# Tracing side-chain replacements in a minibinder against a DUF4332 protein

The target was a bacterial DUF4332 domain-containing protein, possibly just one domain of it: MQFVSMVAGMSEDTFAEVIGSSPRKIRETLFARLNIKAKKQIGLRVHGKLEHRTKKLHERLKTAQSANEDKLCEELVRNWLFTKRPLLKATLDHLGVKNDNGLVDEDPVFFKELTAEKVADLVNVLKAAHPVEHIRLYLAFVGVPDAALDDGFRAAA

The starting design was a 65-residue minibinder: RSRFDKEEFLKEAREHLAELAEAARTSAEAARYLELFKDTYRFFANRFGLTPEQIEAAIREATGQ

Folding the sequences together gives this model.
Amino acid sequence: MQFVSMVAGMSEDTFAEVIGSSPRKIRETLFARLNIKAKKQIGLRVHGKLEHRTKKLHERLKTAQSANEDKLCEELVRNWLFTKRPLLKATLDHLGVKNDNGLVDEDPVFFKELTAEKVADLVNVLKAAHPVEHIRLYLAFVGVPDAALDDGFRAAA
Amino acid sequence: RSRFDKEEFLKEAREHLAELAEAARTSAEAARYLELFKDTYRFFANRFGLTPEQIEAAIREATGQ
């Protein structure tokens, strides 16, 4: 539901990176659950064929009305964010939060309390080095309220 | 999440490195993803206490070098 919507709303380029950098176990489970028929060796040996399955998966997620895949989509985004540690570190450093190259031991509660003003400040600092889409995906993943995201991203200069 | 089974994570990561290395022989996109995931493996393996020598040996073994 929450994470299915997040993944379905990604640009094609971001979604392709998320799937292409994902563990095989996660993506093949999603393909199977959404009845994307390519159980042959395509996903294991030729990434060009994975591109076809990836585009099909993205299209089906956009029209999916089930939250059954929500946990798998959360795992996809989490694994993709592990590859975006410069963004994570820059965000946490700006907020003054101690972190190990973007990793924290537990989810910081303060994200749930971020205001639109603080979100706009983050976007303006981070957008020079990081795609605005990736900044939004990270903040959404860590629990920044939708209202703060909507208003903050709109207010960012 | 920060808590997970370290040994299982690294094992799955090595399997993923192997898959990407095979695909990288014929795909420039897979080669980009391979380098991205090598960096991810190095970070977590170092955090879990492996030495640089152990980490690079594991990457070489997983990717068929």
């Amino acid at each position: 539901m929450q994470f299915v919507s997040m993944v379905a709303g990604m640009s094609e380029d971001t979604f392709a990176e998320v799937i292409g950098s994902s563990p095989r176990k996660i993506r093949e489970t999603l393909f199977a659950r959404l009845n994307i028929k390519a159980k042959k060796q395509i996903g294991l040996r030729v990434h060009g064929k994975l591109e076809h399955r990836t585009k099909k998966l993205h299209e089906r997620l956009k029209t999916a009305q089930s939250a059954n895949e929500d946990k798998l989509c959360e795992e996809l985004v989490r694994n993709w964010l592990f590859t975006k540690r410069p963004l994570l570190k820059a965000t946490l450093d700006h907020l003054g939060v101690k972190n190990d190259n973007g990793l924290v031991d537990e989810d910081p509660v303060f994200f749930k309390e971020l205001t639109a003003e603080k979100v706009a400040d983050l976007v303006n600092v981070l957008k020079a080095a990081h795609p605005v889409e990736h900044i939004r995906l990270y903040l959404a993943f860590v629990g920044v309220p939708d209202a703060a995201l909507d208003d903050g991203f709109r207010a960012a200069a | 999440r920060s808590r997970f089974d370290k040994e299982e994570f690294l094992k799955e990561a090595r399997e993923h490195l192997a898959e990407l290395a095979e695909a990288a022989r014929t795909s420039a996109e897979a080669a980009r993803y391979l380098e991205l995931f090598k960096d991810t493996y190095r970070f977590f393996a170092n955090r879990f206490g492996l030495t640089p020598e152990q980490i690079e040996a594991a990457i070489r073994e997983a990717t068929g070098q």

The site on the target included helical residues E17, G20, S21, R24, N79, F82, T83 and R85, along with loop residues S22, P23, D100, N101, L103, V104 and D105. All structures and outcomes here came from computation, and none from lab measurement. Each trial made one replacement in the parent sequence, meaning the best design up to that point.

## Trial 1: Position 47

The variant with R to Y at position 47, in the binder's second helix, was predicted to bind the target worse. A flexible cation became an aromatic ring, but neither design could be placed reliably on the target, so contacts offered no explanation.

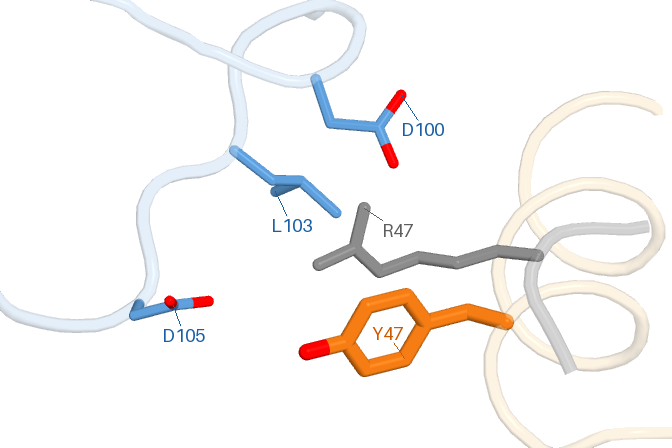
R to Y at binder position 47 near target D100, L103 and D105, with the old side chain gray, the new one orange and target residues blue. In every panel, a dashed line is a polar contact in that particular model; the discussion ignores those that don't recur across predictions.

## Trial 2: Position 12

For the binder carrying E to K at position 12, the modelled association was disfavored relative to the parent sequence. This reversed a charge in the first helix. The binding mode was uncertain before and after, leaving the cause open.

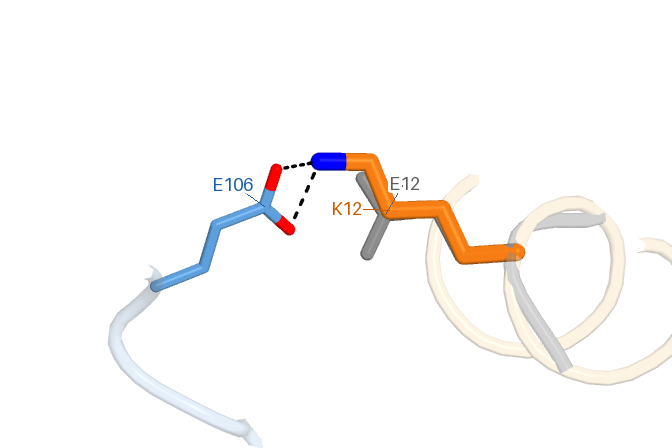
E to K at binder position 12, with target E106.

## Trial 3: Position 1

The predicted consequence of R to M at position 1 was roughly preserved binding. Removing this charged side chain from the N-terminal loop left the placement unresolved, and the starting design remained the parent sequence.

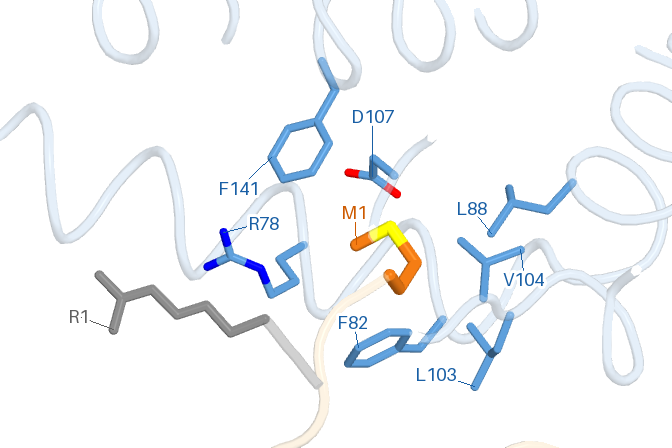
R to M at binder position 1, with target residues including R78, F82 and L103.

## Trial 4: Position 19

The variant with E to L at position 19 was expected to bind worse. An acid in the first helix became hydrophobic, but with neither design convincingly docked, no particular contact could be blamed.

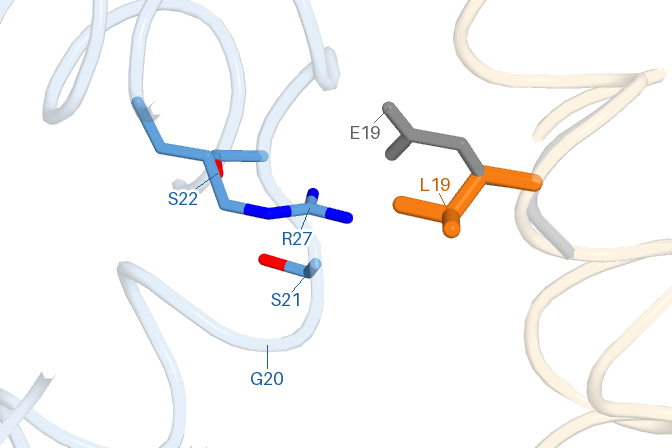
E to L at binder position 19, with target G20, S21, S22 and R27.

## Trial 5: Position 36

With L to A at position 36, the computed association was favored over the parent sequence. The binder now had a credible pose, although A36, in the second helix, made no consistent target contact itself. The bulkier leucine may have kept that helix from settling against the target. A36 was carried forward.

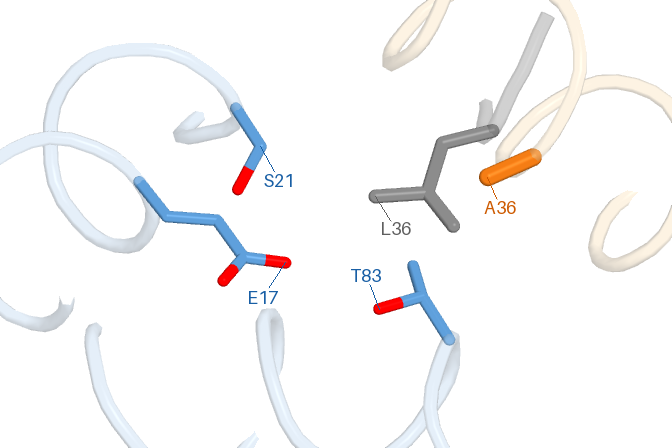
L to A at binder position 36, with target E17, S21 and T83.

## Trial 6: Position 37

Replacing F with E at position 37 greatly weakened predicted binding. F37, in the second helix, had only grazed target T83, yet the variant had no dependable pose. So light a contact hardly explained the drop. The ring may also have supported the binder's own fold, a job poorly suited to a carboxylate.

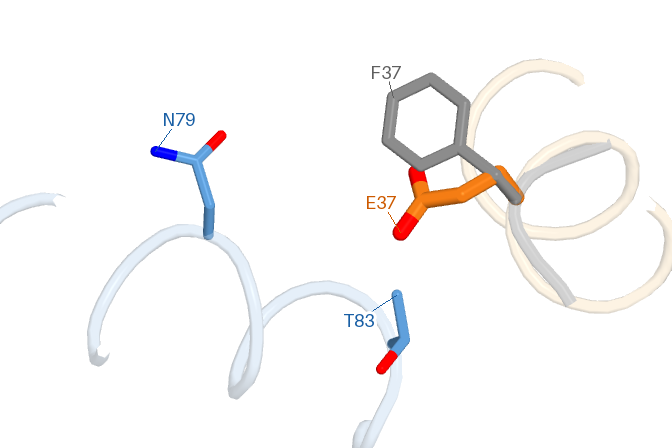
F to E at binder position 37, with target N79 and T83.

## Trial 7: Position 19

The variant with E to Y at position 19 was predicted to bind far worse. Binder E19 had rested against target R24 and hydrogen-bonded to its backbone, whereas the tyrosine variant could not be placed reliably. A bulky ring was probably a poor substitute for a slender side chain ending in a good hydrogen-bond acceptor.

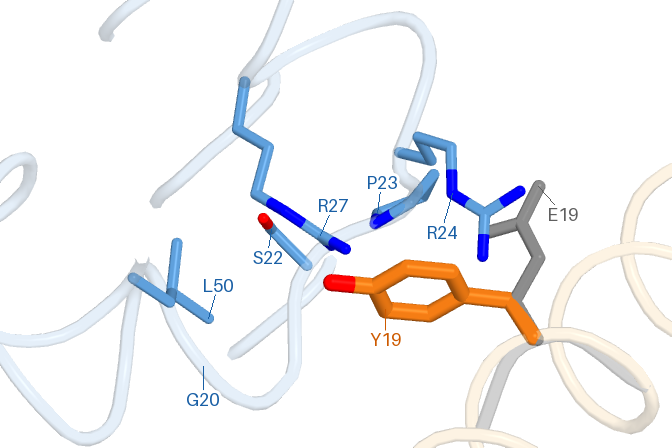
E to Y at binder position 19, with target residues including S22, P23 and R24.

## Trial 8: Position 16

For the binder carrying H to Y at position 16, the modelled association was strongly disfavored. H16, in the first helix, had hydrogen-bonded to the backbone of target S21 while lying against S22 and P23. With tyrosine the pose became uncertain, plausibly because the larger ring put its polar group in the wrong place.

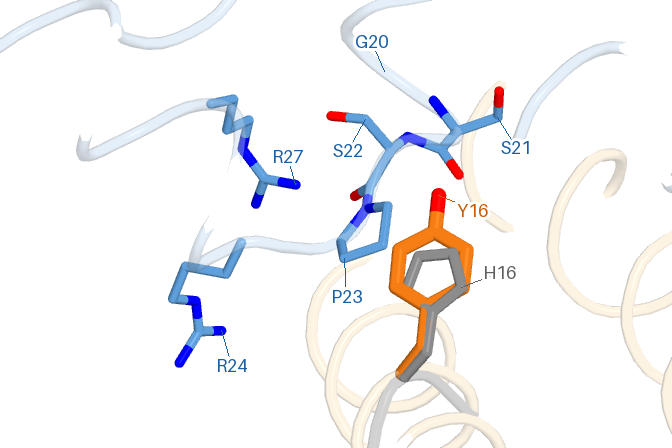
H to Y at binder position 16, with target residues including S21, S22 and P23.

## Trial 9: Position 39

The predicted consequence of D to E at position 39 was greatly strengthened binding. D39, in the second helix, had a backbone hydrogen bond with target R85. E39 lay against R85 and N101, forming a salt bridge with the arginine and a hydrogen bond with the asparagine. The extra methylene probably gave the acid the reach it needed.

The pose also shifted. Binder E12 gained a salt bridge with target K25, and binder Y33 and A36 came against target T83. Meanwhile, binder F9 left target F82, binder Y33 left target E17, and binder T40 lost its hydrogen bond to the F82 backbone. The benefit may therefore have been spread across the interface. E39 joined A36 in the parent sequence.

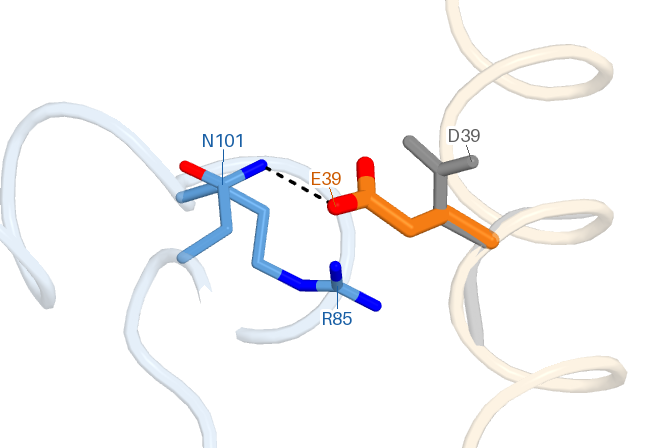
D to E at binder position 39, with target R85 and N101.

## Trial 10: Position 19

The variant with E to D at position 19 was expected to bind far worse. D19 still touched target R24 but missed the hydrogen bond to its backbone. Binder E12 also lost target K25, and binder F37 lost target N79 and T83. Charge alone was apparently insufficient: together with leucine and tyrosine, aspartate suggested a need for both glutamate's length and its carboxylate.

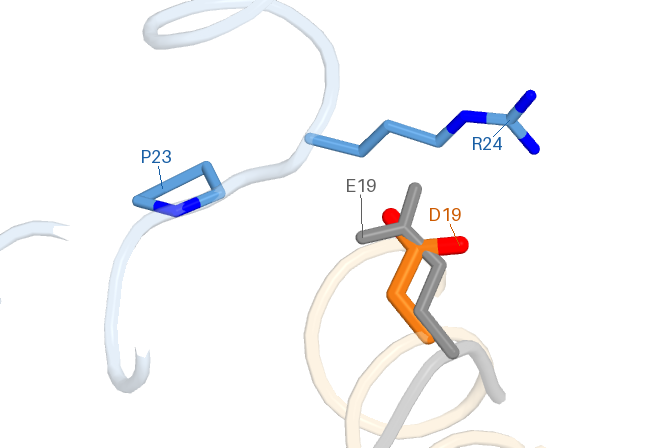
E to D at binder position 19, with target P23 and R24.

## Trial 11: Position 16

With H to Y at position 16, now on the parent sequence containing E39, the computed association was again strongly disfavored. Histidine's hydrogen bond to the target S21 backbone and its fit against S22 and P23 gave way to an unresolved pose. The change at position 39 had not made tyrosine tolerable.

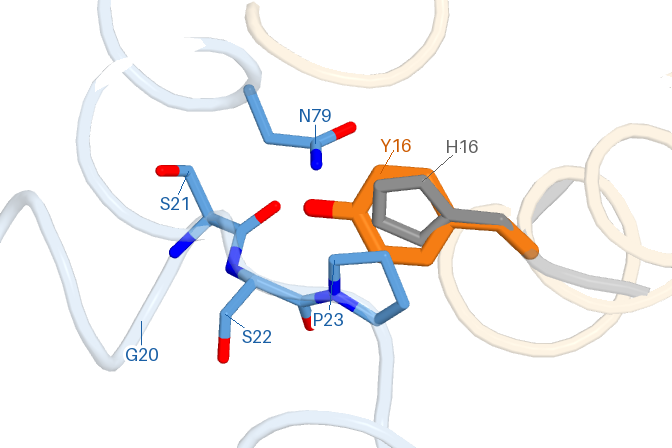
H to Y at binder position 16, with target G20, S21, S22, P23 and N79.

## Trial 12: Position 12

Replacing E with Q at position 12 greatly weakened predicted binding. Binder E12 had formed a salt bridge with target K25, which a neutral amide could not reproduce, and the variant lacked a trustworthy pose. Since lysine had also fared worse, negative charge seemed useful here, though not necessarily through that one bridge.

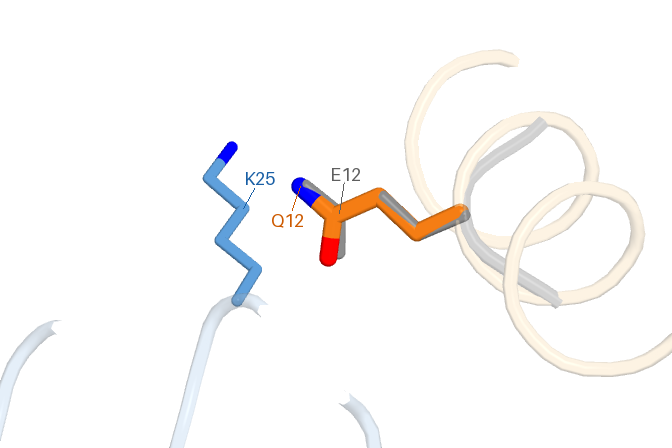
E to Q at binder position 12, with target K25.

## Trial 13: Position 33

The variant with Y to F at position 33 was predicted to bind far worse. Y33, in the second helix, had sat against target G20, S21 and T83. In a shifted pose, F33 met target A16, E17, G20 and H47 instead. Binder E12 lost its bridge to target K25, and binder F37 left target N79 and T83. The hydroxyl may have helped position the ring on this polar patch, although no hydrogen bond had been seen for it.

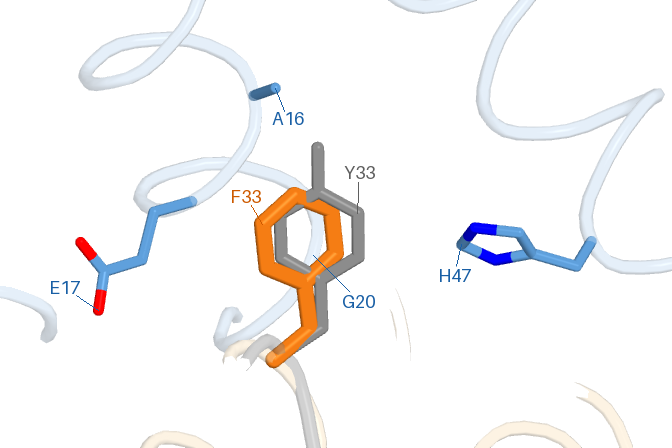
Y to F at binder position 33, with target A16, E17, G20 and H47.

## Trial 14: Position 16

For the binder carrying H to F at position 16, the modelled association was strongly disfavored. No reliable pose remained, and phenylalanine had no polar atom to take over histidine's hydrogen bond to the target S21 backbone. Taken with tyrosine, this suggested that the spot beside S22 and P23 suited a compact ring with a well-placed nitrogen.

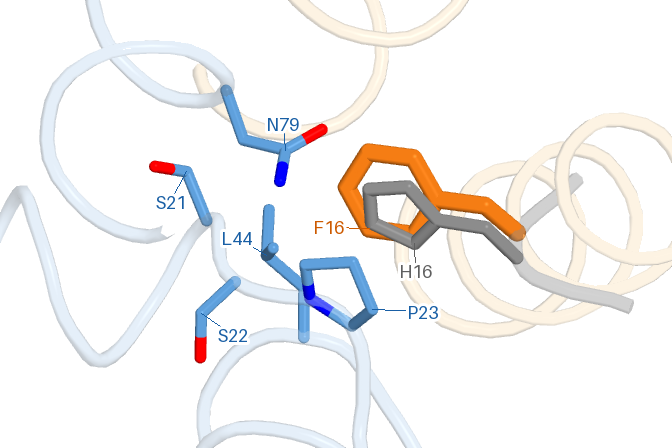
H to F at binder position 16, with target residues including S21, S22 and P23.

## Trial 15: Position 47

The predicted consequence of R to G at position 47 was greatly weakened binding. Binder R47 had formed a salt bridge with target D105, and the glycine variant could not be docked with confidence. Losing the charge was a likely cause, and glycine may also have loosened the helix.

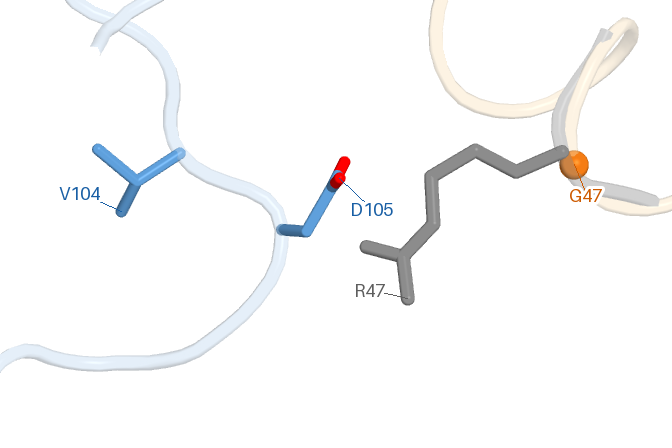
R to G at binder position 47, with target V104 and D105.

## Trial 16: Position 43

The variant with F to Y at position 43, in the second helix, was expected to bind far worse. Y43 kept phenylalanine's contacts with target D100 and L103 and added a hydrogen bond to D105. However, binder E39 lost its packing and salt bridge with target R85 and its hydrogen bond to N101. Accommodating the hydroxyl seemed to cost more nearby than the new bond returned.

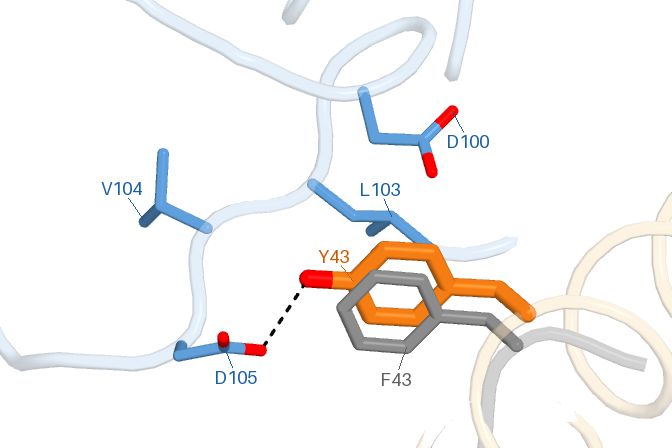
F to Y at binder position 43, with target D100, L103, V104 and D105.

## Trial 17: Position 40

With T to V at position 40, the computed association was favored over the parent sequence. T40, in the second helix, had touched target F82 and hydrogen-bonded to R85. V40 kept only the F82 contact, while binder F43 gained target V104 and binder E12 lost its salt bridge with target K25. Trading a hydroxyl for a methyl probably suited the aromatic neighbor enough to outweigh the polar losses. V40 was carried forward.

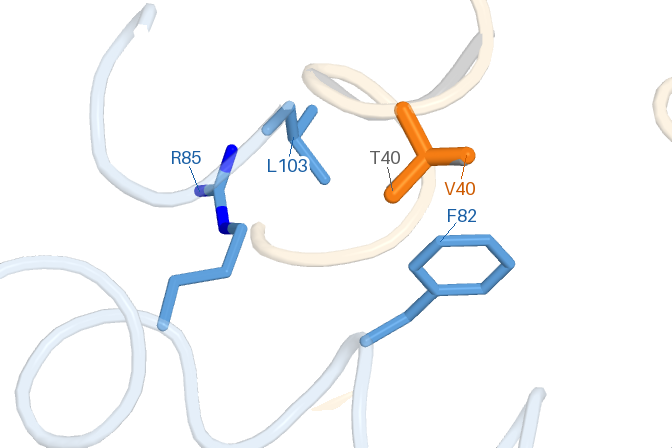
T to V at binder position 40, with target F82, R85 and L103.

## Trial 18: Position 47

Replacing R with Y at position 47, this time alongside A36, E39 and V40, greatly weakened predicted binding. Arginine's salt bridge to target D105 was gone and the placement became uncertain. Since both tyrosine and glycine had fared poorly, the missing positive charge was the simplest shared explanation.

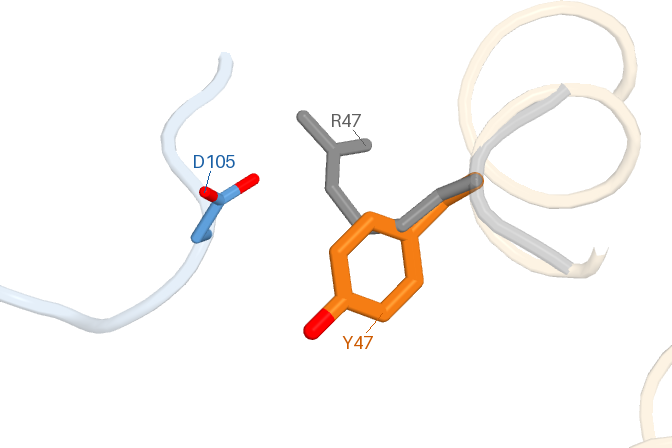
R to Y at binder position 47, with target D105.

## What this target wants from a binder

The best design came from trial 17 and combined L to A at position 36, D to E at position 39 and T to V at position 40: RSRFDKEEFLKEAREHLAELAEAARTSAEAARYLEAFKEVYRFFANRFGLTPEQIEAAIREATGQ

It had a confidently modelled interface and was predicted to bind far better than the starting design.

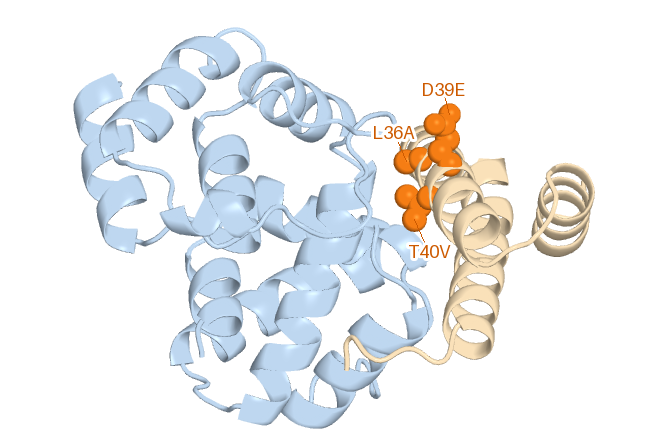
The final complex, with the target pale blue, the binder pale orange and side chains that differ from the start shown as orange spheres.

On the binder's first helix, the predictions favored precise hydrogen bonding to the target backbone: histidine at position 16 for S21, and glutamate at position 19 for R24. They also favored keeping binder E12, although its salt bridge was absent from the final model.

On the second helix, they favored a largely hydrophobic face. Binder Y33 covered target G20, S21 and T83, the small A36 fitted against T83, and F37 met N79, F82 and T83. Binder V40 and the untested F44 lay against target F82, while binder F43 covered target D100, L103 and V104. Beside that face, the predictions favored complementary charges with long reach: glutamate at position 39 for target R85, and arginine at position 47 for target D105.

They argued against larger rings at binder position 16, shortening or neutralizing the acid at 19, leucine at 36, an acid at 37 and losing the cation at 47. Hydroxyls had to be judged site by site, being favored at 33 but disfavored at 40 and 43, where an extra hydrogen bond did not mean better predicted binding.